Client: The starting design is a 91-residue minibinder: VLGSDVEVLMYMDAVLEETGTGREFNLVILEFVFEGQPDELYQSAVAWNDETGEVYALLHDPNNEQLPFSDSPEDQALKQELIRAAREAVQ
Its target is the outer membrane lipoprotein Blc: MTSLVSRLGRMAFAILPLAACSATAPTVPRASHVDMARYMGDWYVIASIPSRFEKGATNAIESYRMAPDGTVETTFRYRKDNASGALKTMHATGFAHPETRNAVWGMQFIWPIKAQYVIAWIDPEYRFVIVARDKRDYVWVMARTPTVSDADYKALAARVVEMGYDSQALKRVPQQWPEPKAE

The predicted pose of the binder on its target:
Amino acid sequence: MTSLVSRLGRMAFAILPLAACSATAPTVPRASHVDMARYMGDWYVIASIPSRFEKGATNAIESYRMAPDGTVETTFRYRKDNASGALKTMHATGFAHPETRNAVWGMQFIWPIKAQYVIAWIDPEYRFVIVARDKRDYVWVMARTPTVSDADYKALAARVVEMGYDSQALKRVPQQWPEPKAE
Amino acid sequence: VLGSDVEVLMYMDAVLEETGTGREFNLVILEFVFEGQPDELYQSAVAWNDETGEVYALLHDPNNEQLPFSDSPEDQALKQELIRAAREAVQ
């Protein structure tokens, strides 16, 4: 009654998975979990490897707000060249990926393009964050305060280097607050 | 009829890597005014892929509200002018 069934199951072992090794472009680390509510609000950019339009930025702030539809309203603002410079503002929509426990987002400046945004490390008390990209073209070191201690900065910069970035490319972003009054 | 005469005041540019595909897009953000309206600052974002020829453009008014390009000849001329300006800015 039943011996026949057990004989057929032995041959179909998993033949899978030939690891198609993707060894050419290793990824940066991902934070193990990001609490979106704690992540919202303002983050001062302390240092970056900037895109061309971020060069010369002063008082750079990334601001995040949860929208009713579950996306993240993102605003990036800075002063050009110094704290009295022209205000530049950019907007984007963040799409956090729940399957990454919110460590990876798609950042959309213009529909339908979503650029990679990786929360590579976040301080357990949400005082500091490092946002990176697997291509290692850009990185942002951010804090809840416009200044950080020298010891904290050294530790943050060391984490950026450990992620595979060139230490010579990382630049401090000046933070001078309050801003001078406009004339 | 007012045309699409604009004065580009500055631009900012980057390269975006599309998540999931790895495709690269040029992104240019233009700040501009319409001729005769120097106090009303507009922004446009233009993105394009050199390999596929895909091009996207959007427009924000001075209050940072997105303005769609209508099918009108004026809006289409403006769209093409902003795309041309963006491409020229990074050459």
How does the binder sit?

Consultant: It lays its strands against Blc. Binder L16, F25, L27, Y56 and L58 cover a hydrophobic stretch of the target that includes F109, I110 and I113. Binder D13, E24 and E31 form salt bridges with target R52, K135 and K88, respectively. All structures and binding changes here are computed predictions, not observations.

Client: The first trial changes binder F25, which rests on target I113 from strand 2. Is F25->Y good or bad for binding?

Consultant: Neither, by prediction. Tyrosine keeps the I113 contact, so its hydroxyl seems to add little. The starting design remains the template, the best so far, on which each trial builds.

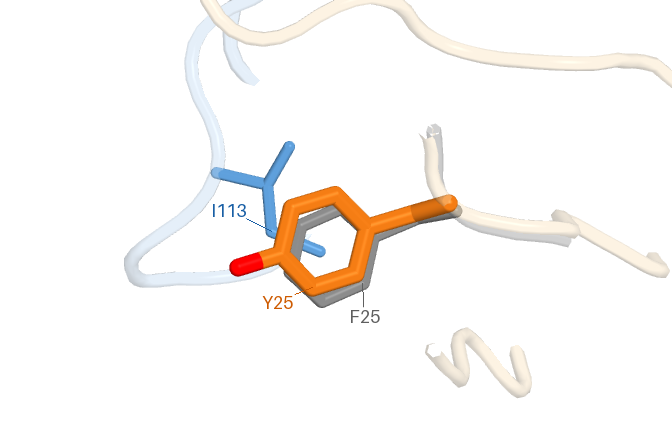
F25->Y beside target I113, with the old side chain gray, the new one orange and target residues blue. Dashes in these pictures mark polar contacts in a single prediction; only those that persist from model to model count as bonds in the text.

Client: Binder E31, in strand 2, pairs with target K88. Does E31->Q strengthen or weaken binding?

Consultant: It is predicted to weaken it greatly, and the variant cannot be placed reliably on Blc. Glutamine has a similar size but no charge, which suggests the salt bridge helps anchor the binder.

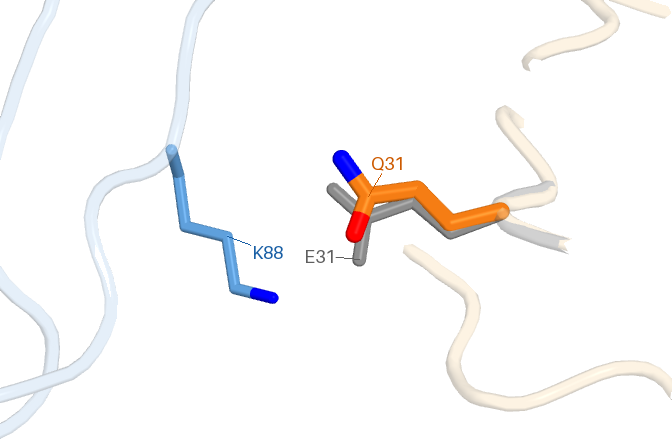
E31->Q near target K88, with the variant laid onto the earlier design's pose.

Client: Evaluate Y11->I with A45->P: better, worse or equivalent? Binder Y11, in strand 1, has no stable contact, and A45, in strand 3, grazes target I110.

Consultant: A far better predicted binder, and both replacements enter the template. I11 makes a backbone hydrogen bond to target Y78 and lies against K88 and M90, while P45 settles on target I110. Both may improve the hydrophobic fit, but neither can be credited alone.

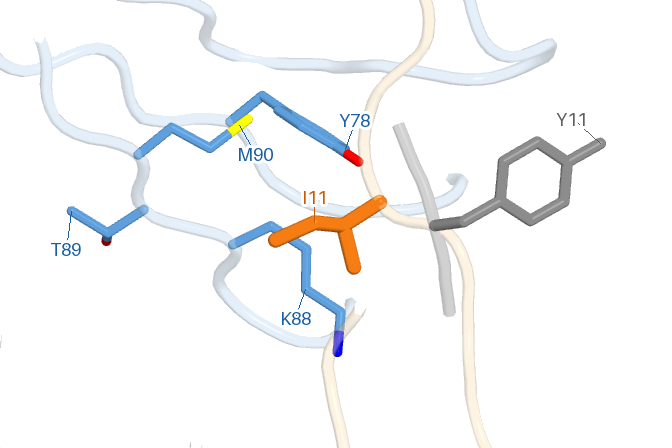
Y11->I among target Y78, K88, T89 and M90, with the old binder laid onto the new pose.

Client: Binder L27, in strand 2, lies against target F109. Is L27->K good or bad?

Consultant: Bad for predicted binding. Lysine still reaches F109, but the pose shifts and binder I11 loses its contacts. The likely cost is putting a charge against a hydrophobic patch.

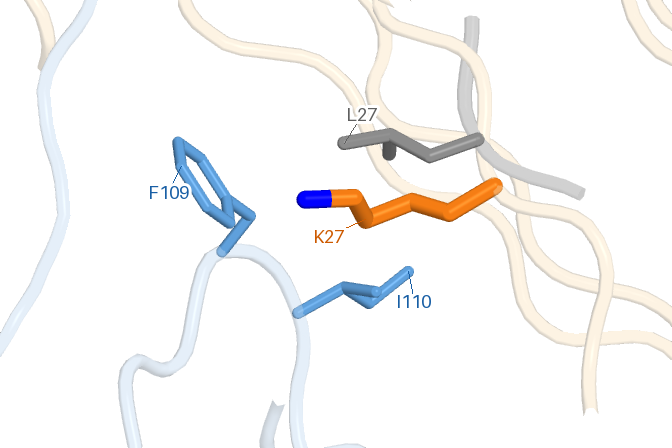
L27->K beside target F109 and I110.

Client: Binder L9, in strand 1, skims target K80 and K88, and F25 meets target I113. Do L9->R and F25->I together strengthen or weaken binding?

Consultant: They are predicted to weaken it. I25 still touches target I113, while R9 brings a positive charge close to target K88. Repulsion is plausible, though losing the aromatic ring may also matter.

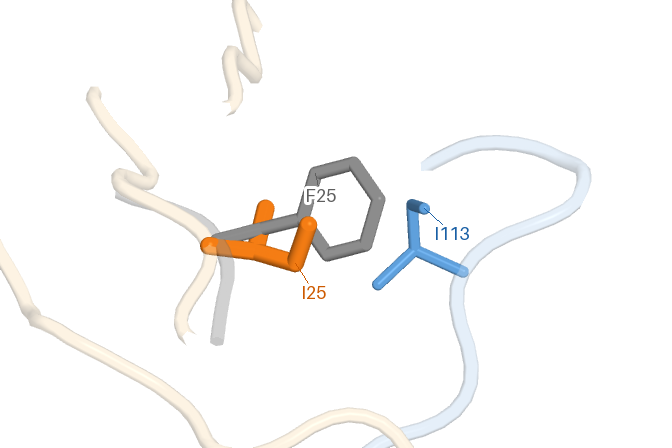
F25->I beside target I113.

Client: How does L27->F rate, replacing the leucine on target F109 with a ring?

Consultant: Equivalent in the predictions, so leucine stays. The ring touches target F109 and I110. The pose shifts much as it does with lysine, which suggests that lysine's penalty comes from its charge more than from the movement.

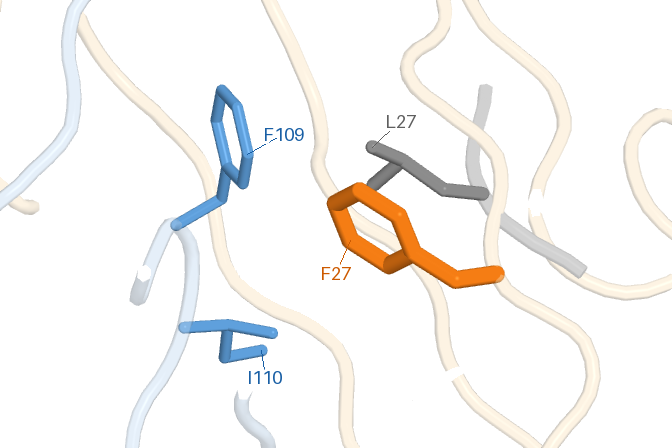
L27->F beside target F109 and I110.

Client: Binder L16, in strand 1, contacts target F109, I113 and A115. Good or bad: L16->I?

Consultant: Neither, as modelled. Isoleucine keeps I113 and A115 but leaves F109, which binder I29 picks up, perhaps in compensation.

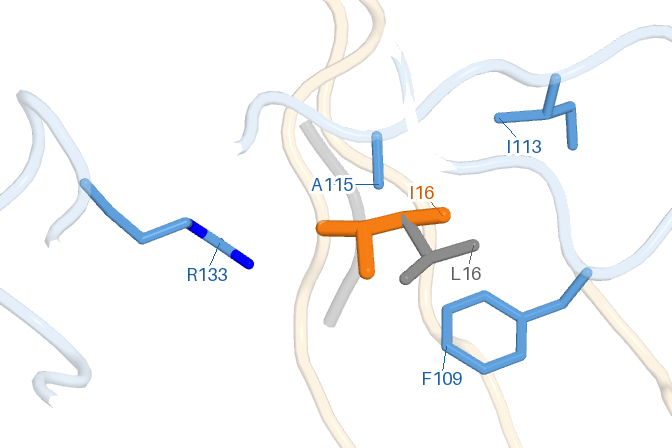
L16->I among target F109, I113, A115 and R133.

Client: Binder Q43, in strand 3, hydrogen-bonds to the backbone of target T89. Does Q43->T strengthen or weaken binding?

Consultant: Neither; predicted binding stays about the same. Threonine makes no lasting target contact, so that hydrogen bond appears dispensable.

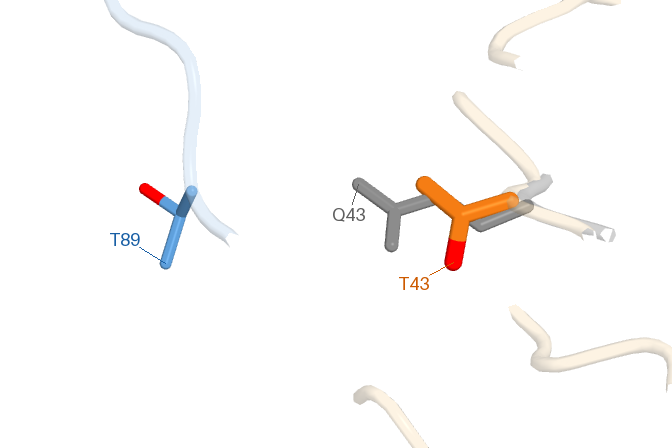
Q43->T near target T89.

Client: Evaluate I11->W with F25->L. Binder I11 engages target Y78, K88 and M90, and F25 sits on target I113.

Consultant: A far worse predicted binder. L25 keeps target I113, but W11 finds no stable partner, and binder E17 loses a backbone hydrogen bond with target Q116. Tryptophan may be too bulky here, although the paired replacement leaves the blame uncertain.

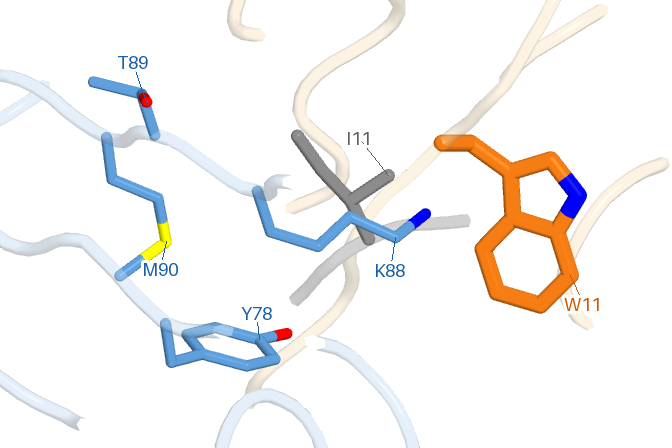
I11->W with target Y78, K88, T89 and M90.

Client: Is I11->F alone good or bad, at that same spot by target Y78, K88 and M90?

Consultant: Very bad, by prediction. Phenylalanine gives up those contacts and only brushes target R52. With tyrosine and tryptophan also failing to settle there, the site seems ill suited to aromatic rings.

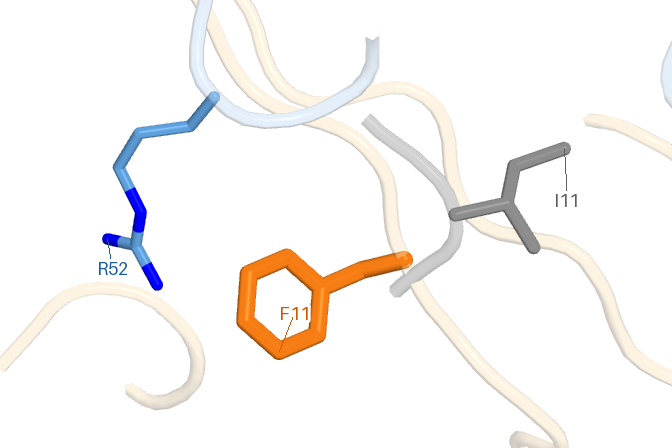
I11->F near target R52, with the old binder laid onto the new pose.

Client: Binder E31 bridges to target K88, and A47, in strand 3, just reaches target I110 and I113. Stronger or weaker with E31->W and A47->L?

Consultant: Predicted binding is much weaker. W31 lies on target K88 and M90 without the salt bridge, L47 meets target I110 and I113, and binder I11 loses its hold. Lost charge and added bulk could each contribute.

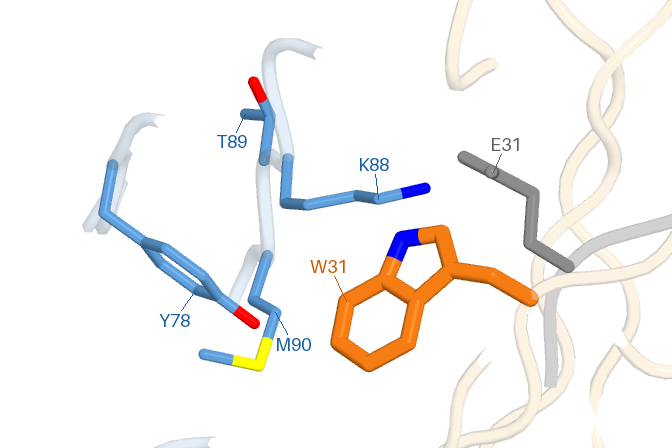
E31->W among target Y78, K88, T89 and M90.

Client: Evaluate E31->Q on the current template, where the glutamate still pairs with target K88.

Consultant: A worse binder, as computed. This time there is a pose, but glutamine hardly reaches K88. Losses on both templates point to the value of the negative charge.

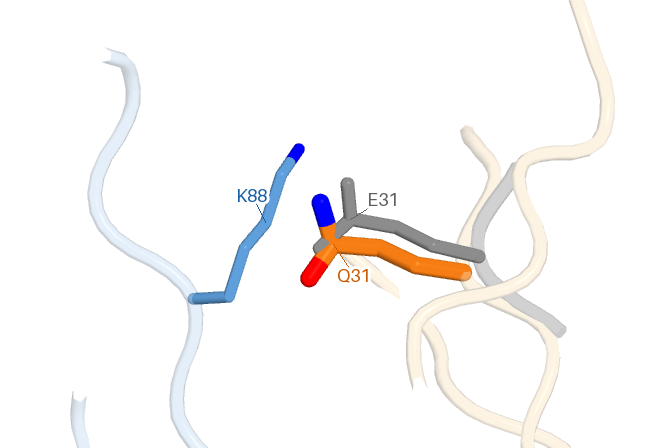
E31->Q beside target K88.

Client: Binder L58, in strand 4, rests on target I110. Good or bad: L58->F?

Consultant: Neither, in the predictions. The ring keeps I110 and adds target W111, but the extra contact brings no clear benefit. Leucine seems sufficient and stays.

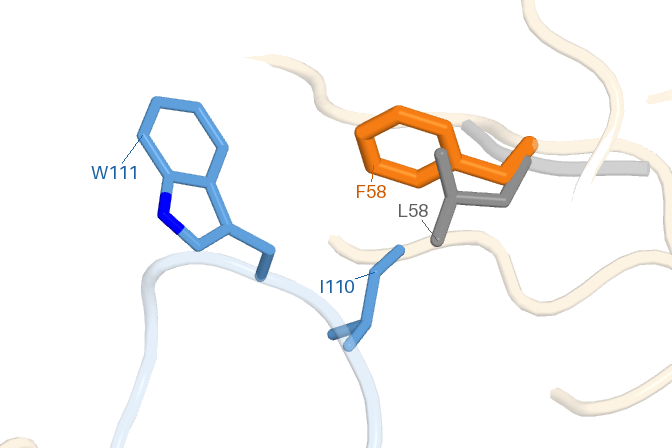
L58->F beside target I110 and W111.

Client: Does A47->F strengthen or weaken binding, given the alanine's light contact with target I110 and I113?

Consultant: It is predicted to weaken it sharply. The ring presses on both isoleucines, but the pose shifts and binder I11 loses its partners. The space is probably too tight for so large a group.

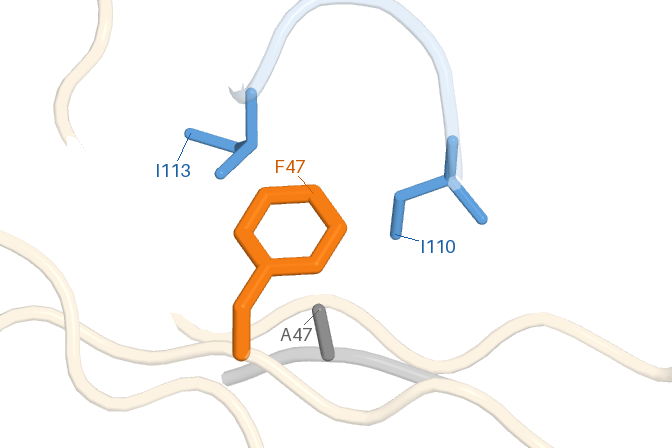
A47->F beside target I110 and I113.

Client: In strand 2, binder F25 touches target I113 and I29 touches target M90. Is F25->L with I29->P better, worse or equivalent?

Consultant: Far worse by prediction, with no dependable binding arrangement. Proline lacks the backbone NH used in strand pairing and may disrupt the sheet here, though its effect cannot be separated from the leucine's.

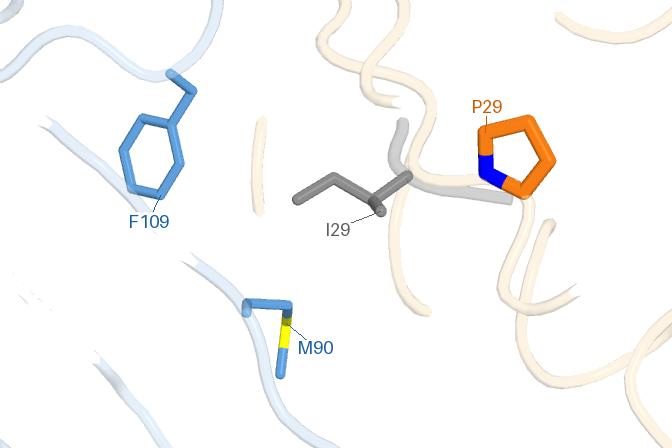
I29->P near target M90 and F109, with the variant laid onto the earlier design's pose.

Client: Back at the alanine that skims target I110 and I113, is A47->V good or bad?

Consultant: Neither, as modelled, so alanine stays. Valine contacts both isoleucines and is apparently small enough to fit where phenylalanine is not.

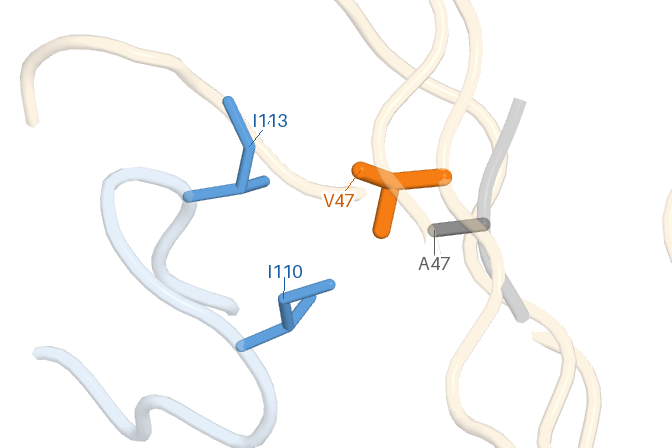
A47->V beside target I110 and I113.

Client: Q43->S replaces the glutamine bonded to the backbone of target T89. Stronger or weaker?

Consultant: Much weaker, the predictions say. Serine holds no stable contact, and binder I11 comes away from target Y78, K88 and M90. Threonine loses the same T89 bond harmlessly, so the contacts at this position don't explain the difference.

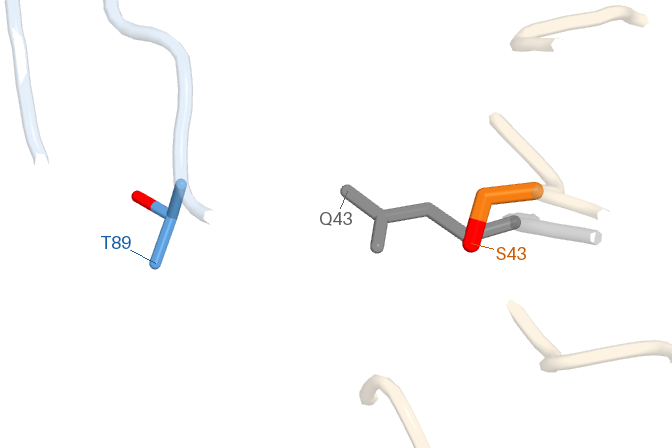
Q43->S near target T89.

Client: Binder T19, in a loop, hydrogen-bonds to the backbone of target K114 through both backbone and side chain, and touches A115 and Q116. Evaluate T19->M.

Consultant: A better predicted binder, and the new template. Methionine itself has no stable target contact. The pose shifts: binder I11 leaves its partners, binder E7 forms salt bridges with target K80 and K88, and binder V8 meets target F53. Releasing the loop may let strand 1 settle differently, but similar shifts accompany equivalent and worse variants, so the contacts don't fully explain the gain.

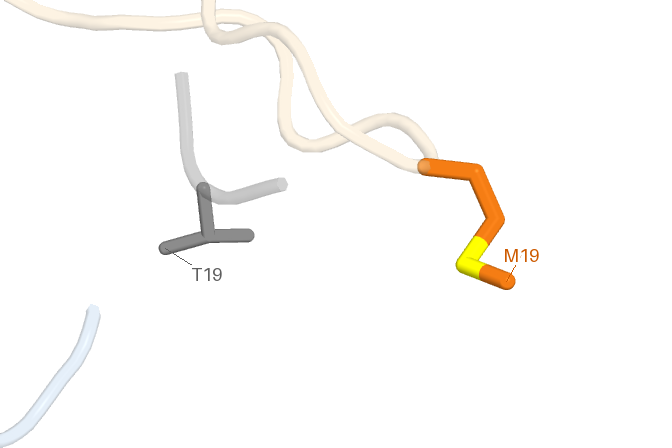
T19->M, with the old binder laid onto the new pose and no target residue close enough to draw.

Client: Which design is best overall?

Consultant: The one carrying Y11->I, A45->P and T19->M: VLGSDVEVLMIMDAVLEEMGTGREFNLVILEFVFEGQPDELYQSPVAWNDETGEVYALLHDPNNEQLPFSDSPEDQALKQELIRAAREAVQ
It is predicted to bind far better than the start, with a confidently modelled interface.

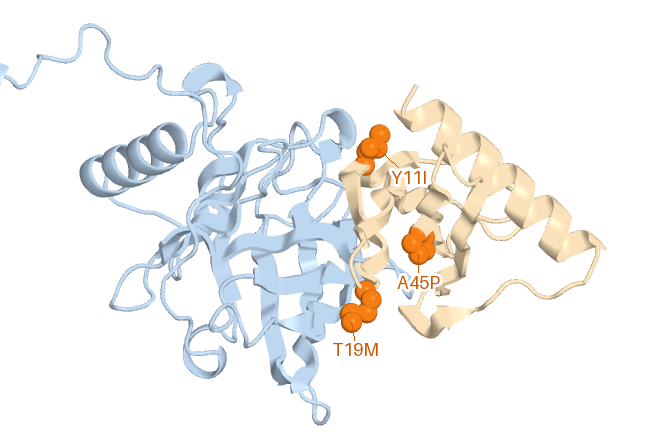
The whole final complex, with the target pale blue, the binder pale orange and side chains that differ from the start as orange spheres.

Client: What does Blc want from a binder?

Consultant: The predictions favor hydrophobic cover over target F109, I110, P112 and I113, supplied by binder L16, F25, L27, I29, P45, Y56 and L58, with a small alanine or valine at 47. They also favor acidic side chains facing the target's lysines. Binder E31 against target K88 is the best supported, and the final pose also pairs binder E7 with target K80 and K88, and binder D13 and E24 with target K135.

Isoleucine at binder position 11 is favored together with proline at 45, and ends up against target F53 with a backbone hydrogen bond to Y138. Methionine is favored over threonine at 19, probably indirectly.

On the binder, the predictions argue against aromatic rings at 11 or 47, lysine at 27, a neutral residue at 31 and serine at 43. Arginine at 9 and proline at 29 are suspect too, though each appears only alongside another replacement.